Fitting an antibody to the Smr domain of MutS2

How can one binding surface suit acidic, basic and oily side chains that lie close together? That is the problem posed by this largely helical site on the Smr domain of endonuclease MutS2 from Caldicellulosiruptor saccharolyticus. Covering nonpolar surface is generally favorable, but covering a charge strips away its water, a cost that a polar partner must repay.

The target sequence: IDVRGKTSDDAILDVDKYLDDAYTSGLRQVTIIHGKGTGVLRQAIRNFLKRHPLVKSFRDGTYGEGEQGVTIVELR

The starting antibody Fv: VH: QVQLVQSGAEVKKPGASVKVSCKASGYTSTDLAAHWVRQAPGQGLEWMGYIYLDIGYKKYNEKFKGKATMTSDTSASTAYMELSSLRSDDTAVYYCARPGDPKGLGLAYWGQGTTVTVSS VL: DIVMTQSPSTLSASVGDRVTITCKASQSIRNLLAWYQQKPGKAPKLLISDTSTLQSGVPSRFSGSGSGTEFTLTISSLQPDDFATYFCQQLRMSSSTFGQGTKLEIK

In silico complex, binder last:
């Protein structure tokens, strides 16, 4: 999912819906594209992911995945 | 160590509203959701929804949208649930509960329950 | 909504018996299932999370297993303290649901 350019509140709503849809579809890993920017959006999303019941773990992207411009999420 | 203390029993008439509180004491984390669960007399458990106290993010069971309104006061470590337009079939024990970890892998902590009785 | 169906609704057993309670989901919940014990007039107590993870302070005679749509709670040797109602809960998503409960009674 790509949430670049959204406010933190709007991005969190979209991410929450996306994680639910992805989990229902049986996906085990998803990518959230938020960008690097000032890091405000990235941090808001990662704070939300820490407490999300469907999220097993998350990490930065590696080289070739988008590095700190993306968050890779493992679903339970 | 963690205690969830709920407000006392309420007796209401049909059409009234009630607001139930749930205060956490002892060690508590503000990044854990507060869940609400009801149990009608002689019946099973029914999940109503949750709220994160610090950011106010909420999810409701569709059945209770329009009936229940969840709010919070983070500075008081208190979650609230208001029930509107009460009917006799809203008579139940209402529990607040919290998971033991941020991921919500089960409700490890429970309040004592608040009995709401709606009689005509 | 995901419907959770428990069986049996009532189970009569003696101290020392091995008992099994089944919970069936109307669609896959992977391993996102919890088990609770509730005694009359008390709040539920979490026994098992994530299908099989025993909670701290819960006796080892309790165990959980299953995946996908079918899950079991087993008490290997029933004790007097175990007579209660047991609920499963699916932890998936936007509309978590409980099973209807299984009342475990002394024979």
């Amino acid at each position: 999912i790509d949430v670049r350019g959204k406010t933190s509140d709007d991005a969190i709503l979209d991410v929450d819906k996306y994680l639910d849809d992805a989990y229902t579809s049986g996906l085990r890993q998803v990518t959230i594209i938020h960008g690097k920017g000032t890091g405000v959006l990235r941090q808001a999303i990662r704070n939300f992911l820490k407490r999300h019941p469907l999220v097993k773990s998350f990490r930065d992207g590696t080289y070739g995945e988008g590095e700190q411009g993306v968050t890779i999420v493992e679903l339970r | 160590q963690v205690q969830l203390v709920q407000s006392g029993a309420e007796v209401k008439k049909p059409g009234a509203s009630v607001k139930v509180s749930c205060k956490a004491s002892g060690y508590t984390s503000t990044d854990l959701a507060a869940h609400w669960v009801r149990q009608a007399p002689g019946q099973g458990l029914e999940w109503m929804g949750y709220i994160y106290l610090d950011i106010g993010y909420k999810k409701y069971n569709e059945k209770f949208k329009g009936k229940a309104t969840m709010t919070s006061d983070t500075s008081a470590s208190t979650a609230y649930m208001e029930l509107s337009s009460l009917r006799s079939d809203d008579t139940a024990v209402y529990y607040c509960a919290r998971p033991g970890d941020p991921k919500g892998l089960g409700l490890a902590y429970w309040g004592q329950g608040t009995t709401v009785t709606v009689s005509s | 909504d995901i419907v959770m169906t428990q069986s049996p609704s009532t189970l009569s057993a003696s101290v020392g018996d091995r008992v099994t309670i089944t919970c069936k989901a109307s669609q896959s919940i992977r391993n996102l299932l919890a088990w609770y014990q509730q005694k009359p007039g008390k709040a539920p107590k979490l026994l098992i999370s994530d299908t099989s993870t025993l909670q701290s302070g819960v006796p080892s005679r309790f165990s959980g297993s299953g995946s996908g749509t079918e899950f079991t709670l087993t008490i290997s040797s029933l004790q007097p303290d175990d007579f209660a109602t047991y609920f499963c809960q699916q932890l998936r998503m936007s509309s978590s649901t409980f099973g209807q409960g299984t009342k475990l009674e002394i024979k």

Heavy-chain and light-chain residues carry the prefixes H: and L:, and residues without a prefix belong to the target. Numbering is sequential along each chain and follows no antibody scheme. All structures and binding changes here are computed, and none has been checked by experiment.

At the start, H:Tyr52, H:Asp54 and H:Pro102 gather around Arg51, H:Tyr57 lies against Leu13, Asp16 and Phe48, and the light chain covers Tyr23. Each step is compared with the working design, the best variant so far.

What does H:Gly104Glu + H:Leu105Tyr + L:Arg92Gln do to the starting design? It gives a large predicted gain, and this variant becomes the working design. In CDR-H3, leucine 105 rested on Arg76, whereas tyrosine also covers Pro53 and Leu54; the neighboring glutamate only grazes Pro53. In CDR-L3, position 92 gives up Tyr23 and a hydrogen bond to Thr24 to lie against Asp20. Elsewhere, H:Lys103 gains a hydrogen bond to the His52 backbone, while H:Tyr57 loses Asp16. Less positive charge near a partly basic surface may help, but no single mutation can take the credit.

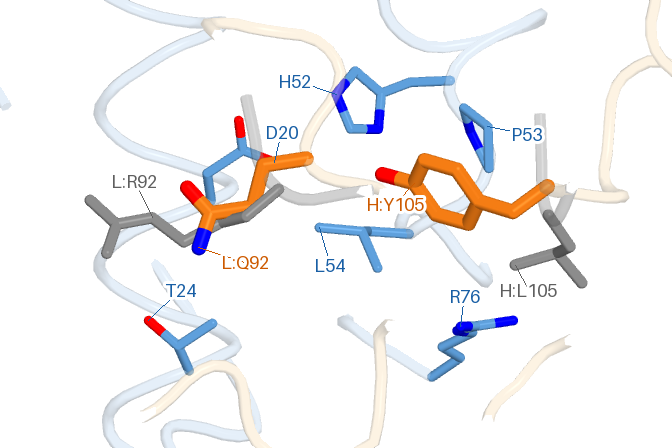
H:Leu105Tyr and L:Arg92Gln near Asp20, Pro53, Leu54 and Arg76, with the old binder laid onto the new pose, old side chains gray, new ones orange and target residues blue. Dashes in these pictures mark polar contacts in a single prediction; some don't hold up in repeat predictions, and the text doesn't count them.

How does H:Pro102Val + L:Arg30Ser + L:Gln92Leu fare? This variant is predicted to bind far more weakly and is set aside. Previously, the CDR-H3 proline brushed Arg51, the CDR-L1 arginine bonded to the Tyr23 backbone, and the glutamine met Asp20. The new complex cannot be modelled reliably, so its contacts offer no explanation.

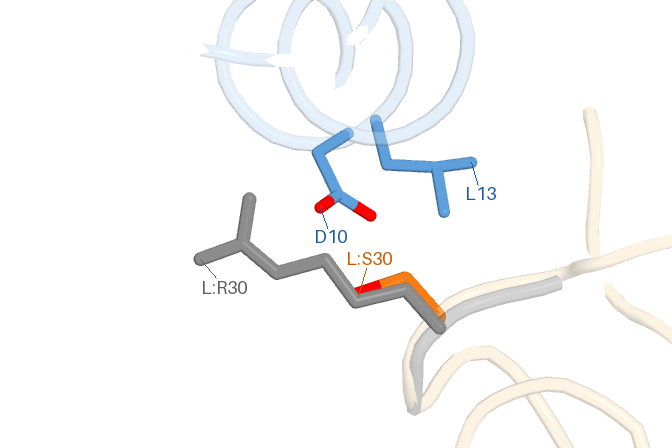
L:Arg30Ser with Asp10 and Leu13, the old binder laid onto the new pose.

What follows from H:Asp31Glu + H:Tyr105Leu + L:Arg30Ser? The result is a predicted gain, and all three are carried forward. Position 31 in CDR-H1 skims Arg51 with either acid. Leucine 105 keeps only Pro53, and serine 30 stays against Tyr23 and Thr24 without the backbone bond. Removing a positive charge beside Arg28 could help, but the thinner contacts do not readily explain the gain.

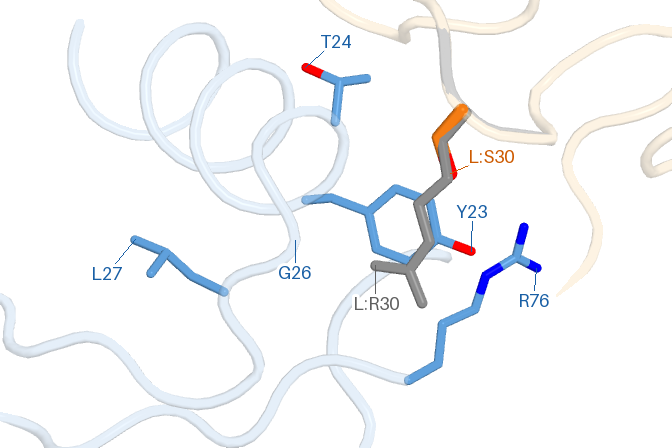
L:Arg30Ser beside Tyr23, Thr24 and Gly26.

What is the effect of H:Lys103Arg + H:Leu105Arg + L:Met93Gly? A large predicted loss leaves the working design unchanged. The CDR-H3 lysine donated hydrogen bonds to the backbone of Lys50, His52 and Val55, while the leucine and the CDR-L3 methionine both touched Pro53. No trustworthy structure emerges, but plausibly a charge and a glycine are poor substitutes for that proline's nonpolar neighbors.

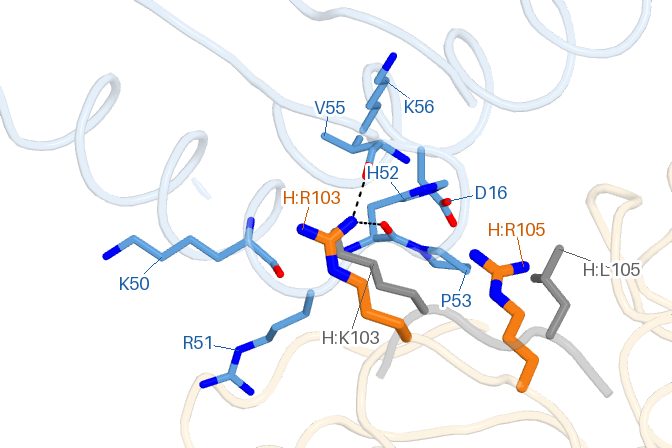
H:Lys103Arg and H:Leu105Arg with Lys50, His52, Pro53 and Val55.

How does binding respond to H:Asp54Ser + H:Ile55Glu + L:Gln92Lys? The variant is predicted to bind more weakly and is dropped. In CDR-H2, serine reduces the salt bridge with Arg51 to a hydrogen bond. Glutamate 55, replacing an isoleucine that leaned on Arg51, forms its own bridge there and bonds to Asn47, and lysine 92 pairs with Asp21. However, H:Tyr52 loses Phe48. The new ion pairs may not repay their desolvation and the lost aromatic contact.

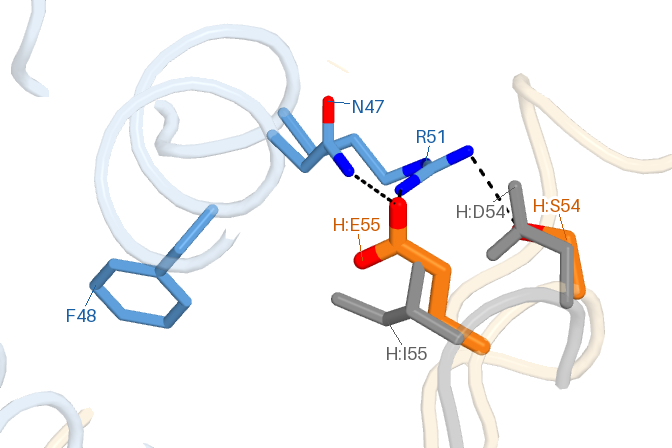
H:Ile55Glu and H:Asp54Ser near Asn47, Phe48 and Arg51.

Where does H:Tyr57Trp + L:Ser30His + L:Gln92Phe lead? It leads to a slight predicted loss and is not kept. In CDR-H2, tryptophan retains the tyrosine's contacts with Ile12, Leu13 and Phe48 and reaches Asp9, but lacks its hydrogen bond to Asp16. Histidine touches the same residues as serine did, and phenylalanine adds Thr24. H:Tyr52 again loses Phe48, so the extra coverage may be offset by what is surrendered.

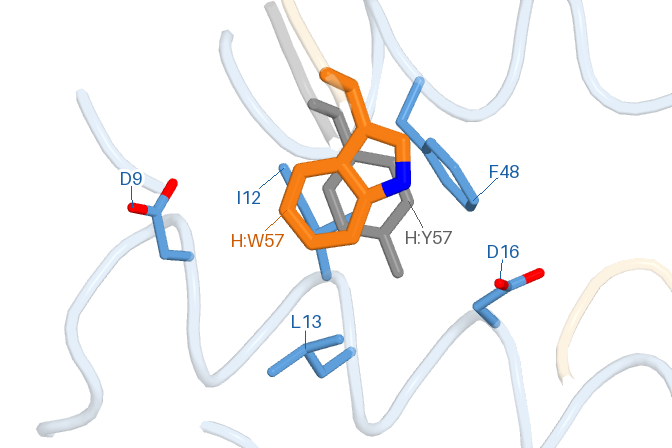
H:Tyr57Trp among Asp9, Ile12, Leu13, Asp16 and Phe48.

What happens with H:Leu105Phe + L:Met93Asn + L:Ser95Asn? Binding is predicted to be much weaker, so the working design stands. Leucine and methionine had both rested on Pro53, and serine 95 in CDR-L3 hardly reached Asp20. The new arrangement is uncertain. Since position 105 has already accommodated tyrosine, the polar replacement for methionine is a reasonable suspect, though it is not tested alone.

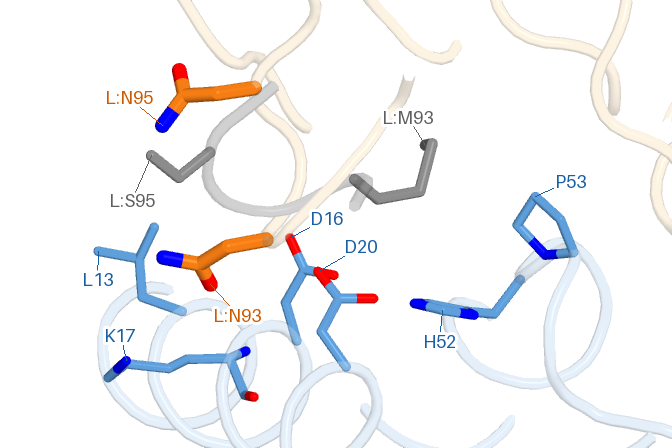
L:Met93Asn and L:Ser95Asn with Asp16, Lys17, Asp20 and Pro53.

How does H:Pro102Val + H:Glu104Ser + L:Leu32Phe compare? It shows a large predicted loss and is discarded. Both heavy-chain residues had made only glancing contact, while leucine 32 in CDR-L1 sat directly against Tyr23. A rigid ring might crowd that spot, but there is no dependable structure to check this against.

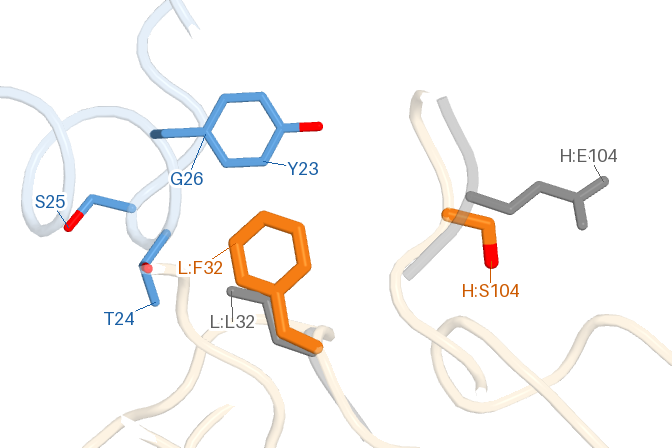
L:Leu32Phe and H:Glu104Ser with Tyr23 through Gly26, the old binder laid onto the new pose.

What comes of H:Tyr57Trp + H:Glu104Ser + L:Leu32Phe? This variant too is predicted to bind far more weakly and is left behind. It alters the partners of Asp16 and Tyr23 together, and its position on the target is unresolved. Tryptophan 57 earlier accompanied only a slight loss, which points toward the two mutations shared with the previous step without separating them.

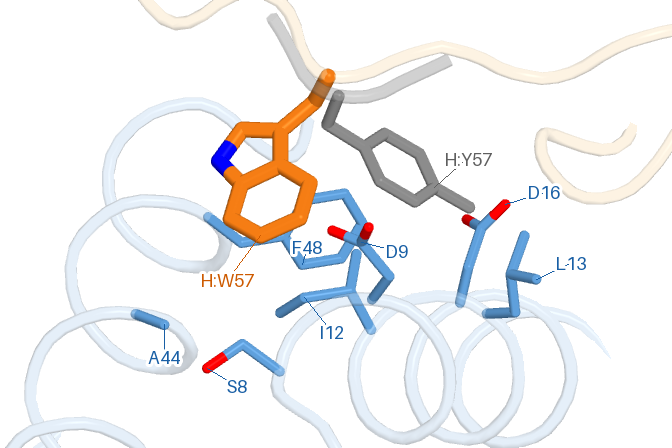
H:Tyr57Trp with Ile12, Leu13, Asp16, Ala44 and Phe48.

What does H:Tyr52Ala + L:Met93Asn + L:Ser94Lys bring? It brings a large predicted loss, and none of it is retained. Tyrosine 52 in CDR-H2 lay against Phe48 and Arg51 and bonded to the Arg51 backbone, roles that alanine's methyl group is too small to fill. Serine 94 in CDR-L3 bonded to Asp20 beside Lys17, where another lysine might be repelled, and the methionine on Pro53 is gone again. Without a reliable model, any of these could be responsible.

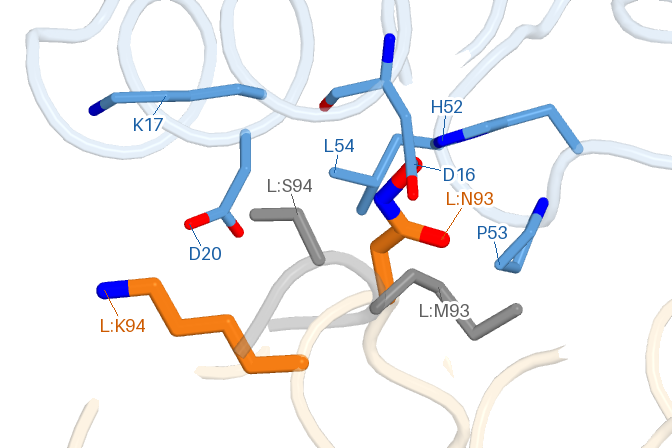
L:Met93Asn and L:Ser94Lys with Asp16, Lys17, Asp20 and Pro53.

How does the design respond to H:Tyr52Leu + H:Pro102Val + H:Glu104Asn? It is predicted to bind much more weakly, and the step is not adopted. Leucine is nonpolar but has neither the tyrosine's flat ring nor its hydroxyl for the Arg51 backbone. The other two positions were only in marginal contact. That makes the tyrosine a plausible cause, although the new complex is too uncertain to show it.

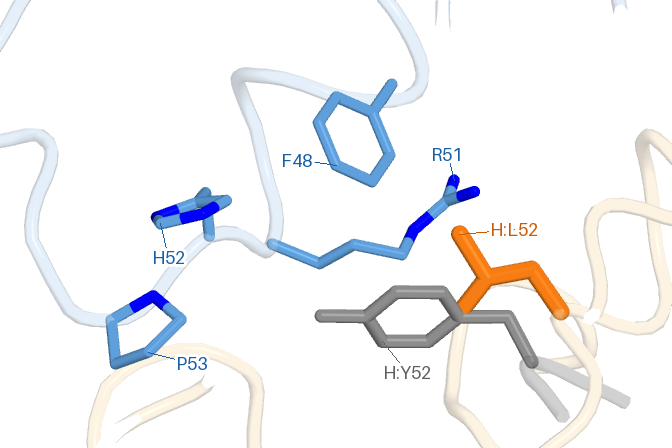
H:Tyr52Leu with Phe48, Arg51, His52 and Pro53.

What results from H:Pro102Val + L:Ser30Arg + L:Gln92Leu? The variant is predicted to bind more tightly and becomes the working design. Valine settles against Arg51, which proline only brushed. Arginine 30 regains the Tyr23 backbone bond and reaches Gly26, despite the nearby Arg28. Leucine 92 keeps Asp20 and adds Thr24, and L:Leu32 picks up Leu54. Closer packing in both chains may account for the gain.

The same valine and leucine appeared in the second step's large predicted loss, alongside different residues at H:31, H:105 and L:30. Their effect seems to depend on the rest of the design.

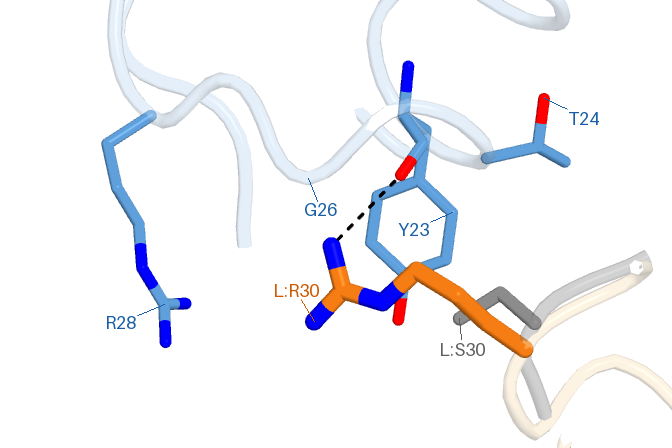
L:Ser30Arg beside Tyr23, Thr24, Gly26 and Arg28.

Where does H:Leu105Phe + L:Ile29Tyr + L:Ser94Asp take the design? The predicted loss is large, and the working design stays. Phenylalanine fails to keep the leucine's contact with Pro53, and tyrosine 29 in CDR-L1 finds no lasting partner where isoleucine had grazed Thr24. Aspartate 94 forms a salt bridge with Lys17, but puts a negative charge beside Asp20, to which the serine side chain had bonded. H:Tyr52 also loses Phe48, and H:Ile55 loses Arg51. Repulsion and looser packing probably both contribute.

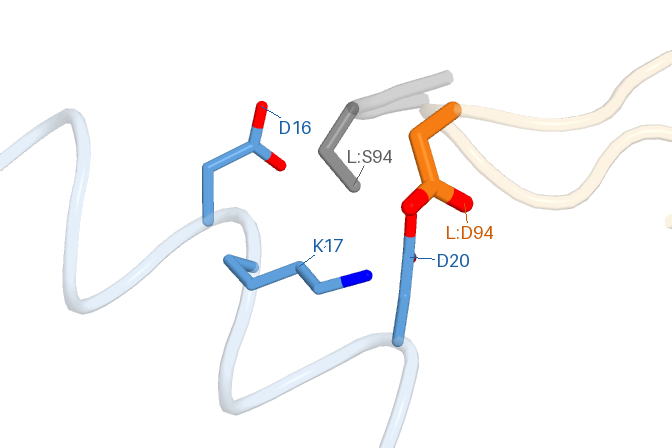
L:Ser94Asp near Asp16, Lys17 and Asp20.

What is the outcome of H:Lys58Thr + H:Lys103Arg + L:Ser95Gln? Weaker binding is predicted, so these are not kept. Lysine 103 bonded to the backbone of Lys50, His52 and Val55, whereas arginine shifts to Val55 and Lys56. Positions 58 in CDR-H2 and 95 in CDR-L3 make little contact before or after, and L:Arg30 slips off Thr24 and Gly26. Lysine's compact ammonium group may fit this cluster of carbonyls better than a broad guanidinium, consistent with the earlier loss involving arginine here.

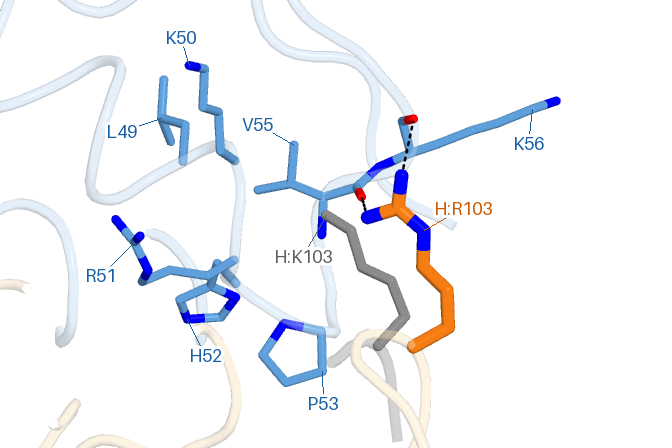
H:Lys103Arg near Lys50, His52, Val55 and Lys56.

How does H:Tyr57Trp + L:Arg30Ser + L:Leu92Phe turn out? Predicted binding is about the same, and the working design is retained. Tryptophan again trades Asp16 for Asp9. Serine gives up the Tyr23 backbone bond but removes the charge near Arg28, and phenylalanine covers Asp20 and Thr24 as leucine did. These exchanges appear to balance.

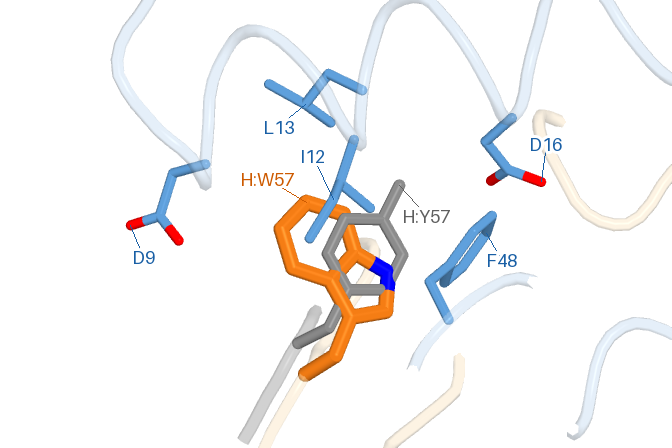
H:Tyr57Trp beside Asp9, Ile12, Leu13, Asp16 and Phe48.

What does H:Glu31Leu + H:Asp101Thr + H:Glu104Asp do? It leaves predicted binding essentially level and is not carried forward. Leucine 31 still touches Arg51 but cannot form the glutamate's salt bridges with Lys50 and Arg51. In CDR-H3, position 101 has no stable contact, and either acid at 104 merely skims Pro53. H:Lys103 also loses its bonds to Lys50 and His52. The contacts do not explain why these losses cost so little, though exposed salt bridges are often worth less than they appear.

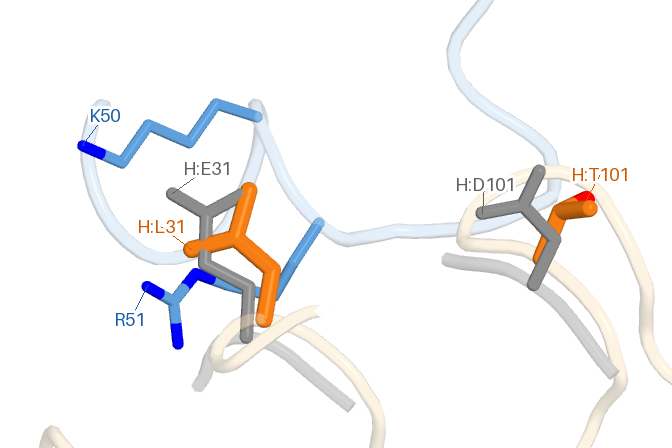
H:Glu31Leu and H:Asp101Thr with Lys50 and Arg51.

How does H:Tyr52Glu + H:Val102Gln + H:Leu105Ile perform? It is predicted to bind more weakly and is set aside. Despite its complementary charge, glutamate 52 scarcely reaches Arg51, and the tyrosine's backbone bond and Phe48 contact disappear. Glutamine 102 keeps Arg51 and bonds to the Lys50 backbone, which H:Lys103 releases, while isoleucine adds Leu54 to Pro53. These additions apparently cannot make up for what is lost around Arg51.

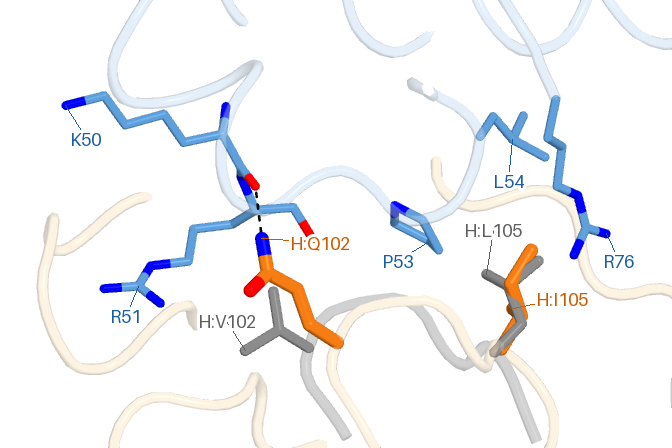
H:Val102Gln and H:Leu105Ile near Lys50, Arg51, Pro53 and Leu54.

The best design overall comes from the twelfth step. It differs from the start by H:Asp31Glu + H:Pro102Val + H:Gly104Glu + L:Arg92Leu, has a confidently modelled interface, and is predicted to bind far more tightly.

Its sequence: VH: QVQLVQSGAEVKKPGASVKVSCKASGYTSTELAAHWVRQAPGQGLEWMGYIYLDIGYKKYNEKFKGKATMTSDTSASTAYMELSSLRSDDTAVYYCARPGDVKELGLAYWGQGTTVTVSS VL: DIVMTQSPSTLSASVGDRVTITCKASQSIRNLLAWYQQKPGKAPKLLISDTSTLQSGVPSRFSGSGSGTEFTLTISSLQPDDFATYFCQQLLMSSSTFGQGTKLEIK

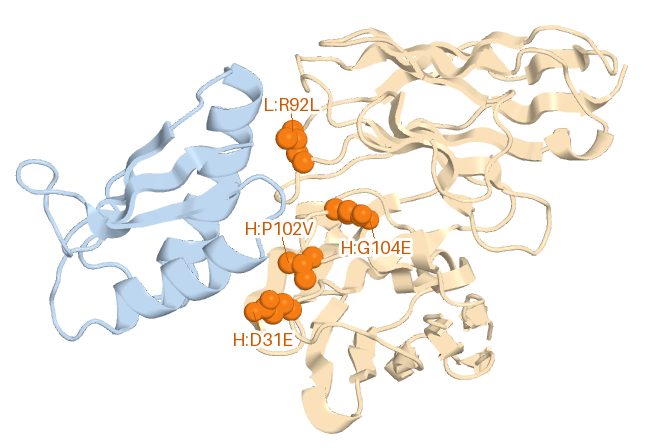
The whole final complex, with the target pale blue, the binder pale orange and side chains that differ from the start as orange spheres.

What, then, does this target want? Because mutations came in groups, each preference is an inference. In the heavy chain, the predictions favor tyrosine at H:52, covering Phe48 and Arg51 and bonding to the backbone; every variant replacing it shows a predicted loss. An acid at H:54 and nonpolar residues at H:55 and H:102 complete the surroundings of Arg51. The predictions also favor lysine at H:103 for the backbone carbonyls, and tyrosine or tryptophan at H:57 over Ile12, Leu13 and Phe48. Pro53 is well served by leucine at H:105 and methionine at L:93. An acid at H:104 accompanies every gain, for reasons the contacts leave unclear.

In the light chain, the predictions favor leucine at L:32 against Tyr23, a small hydrogen-bond donor such as serine at L:94 for Asp20, and an uncharged residue at L:92. Either arginine or serine can serve at L:30. They disfavor variants with a charge at L:94, phenylalanine at L:32 or H:105, glycine or asparagine at L:93, or arginine at H:103, and they give little support to adding salt bridges at the expense of existing packing.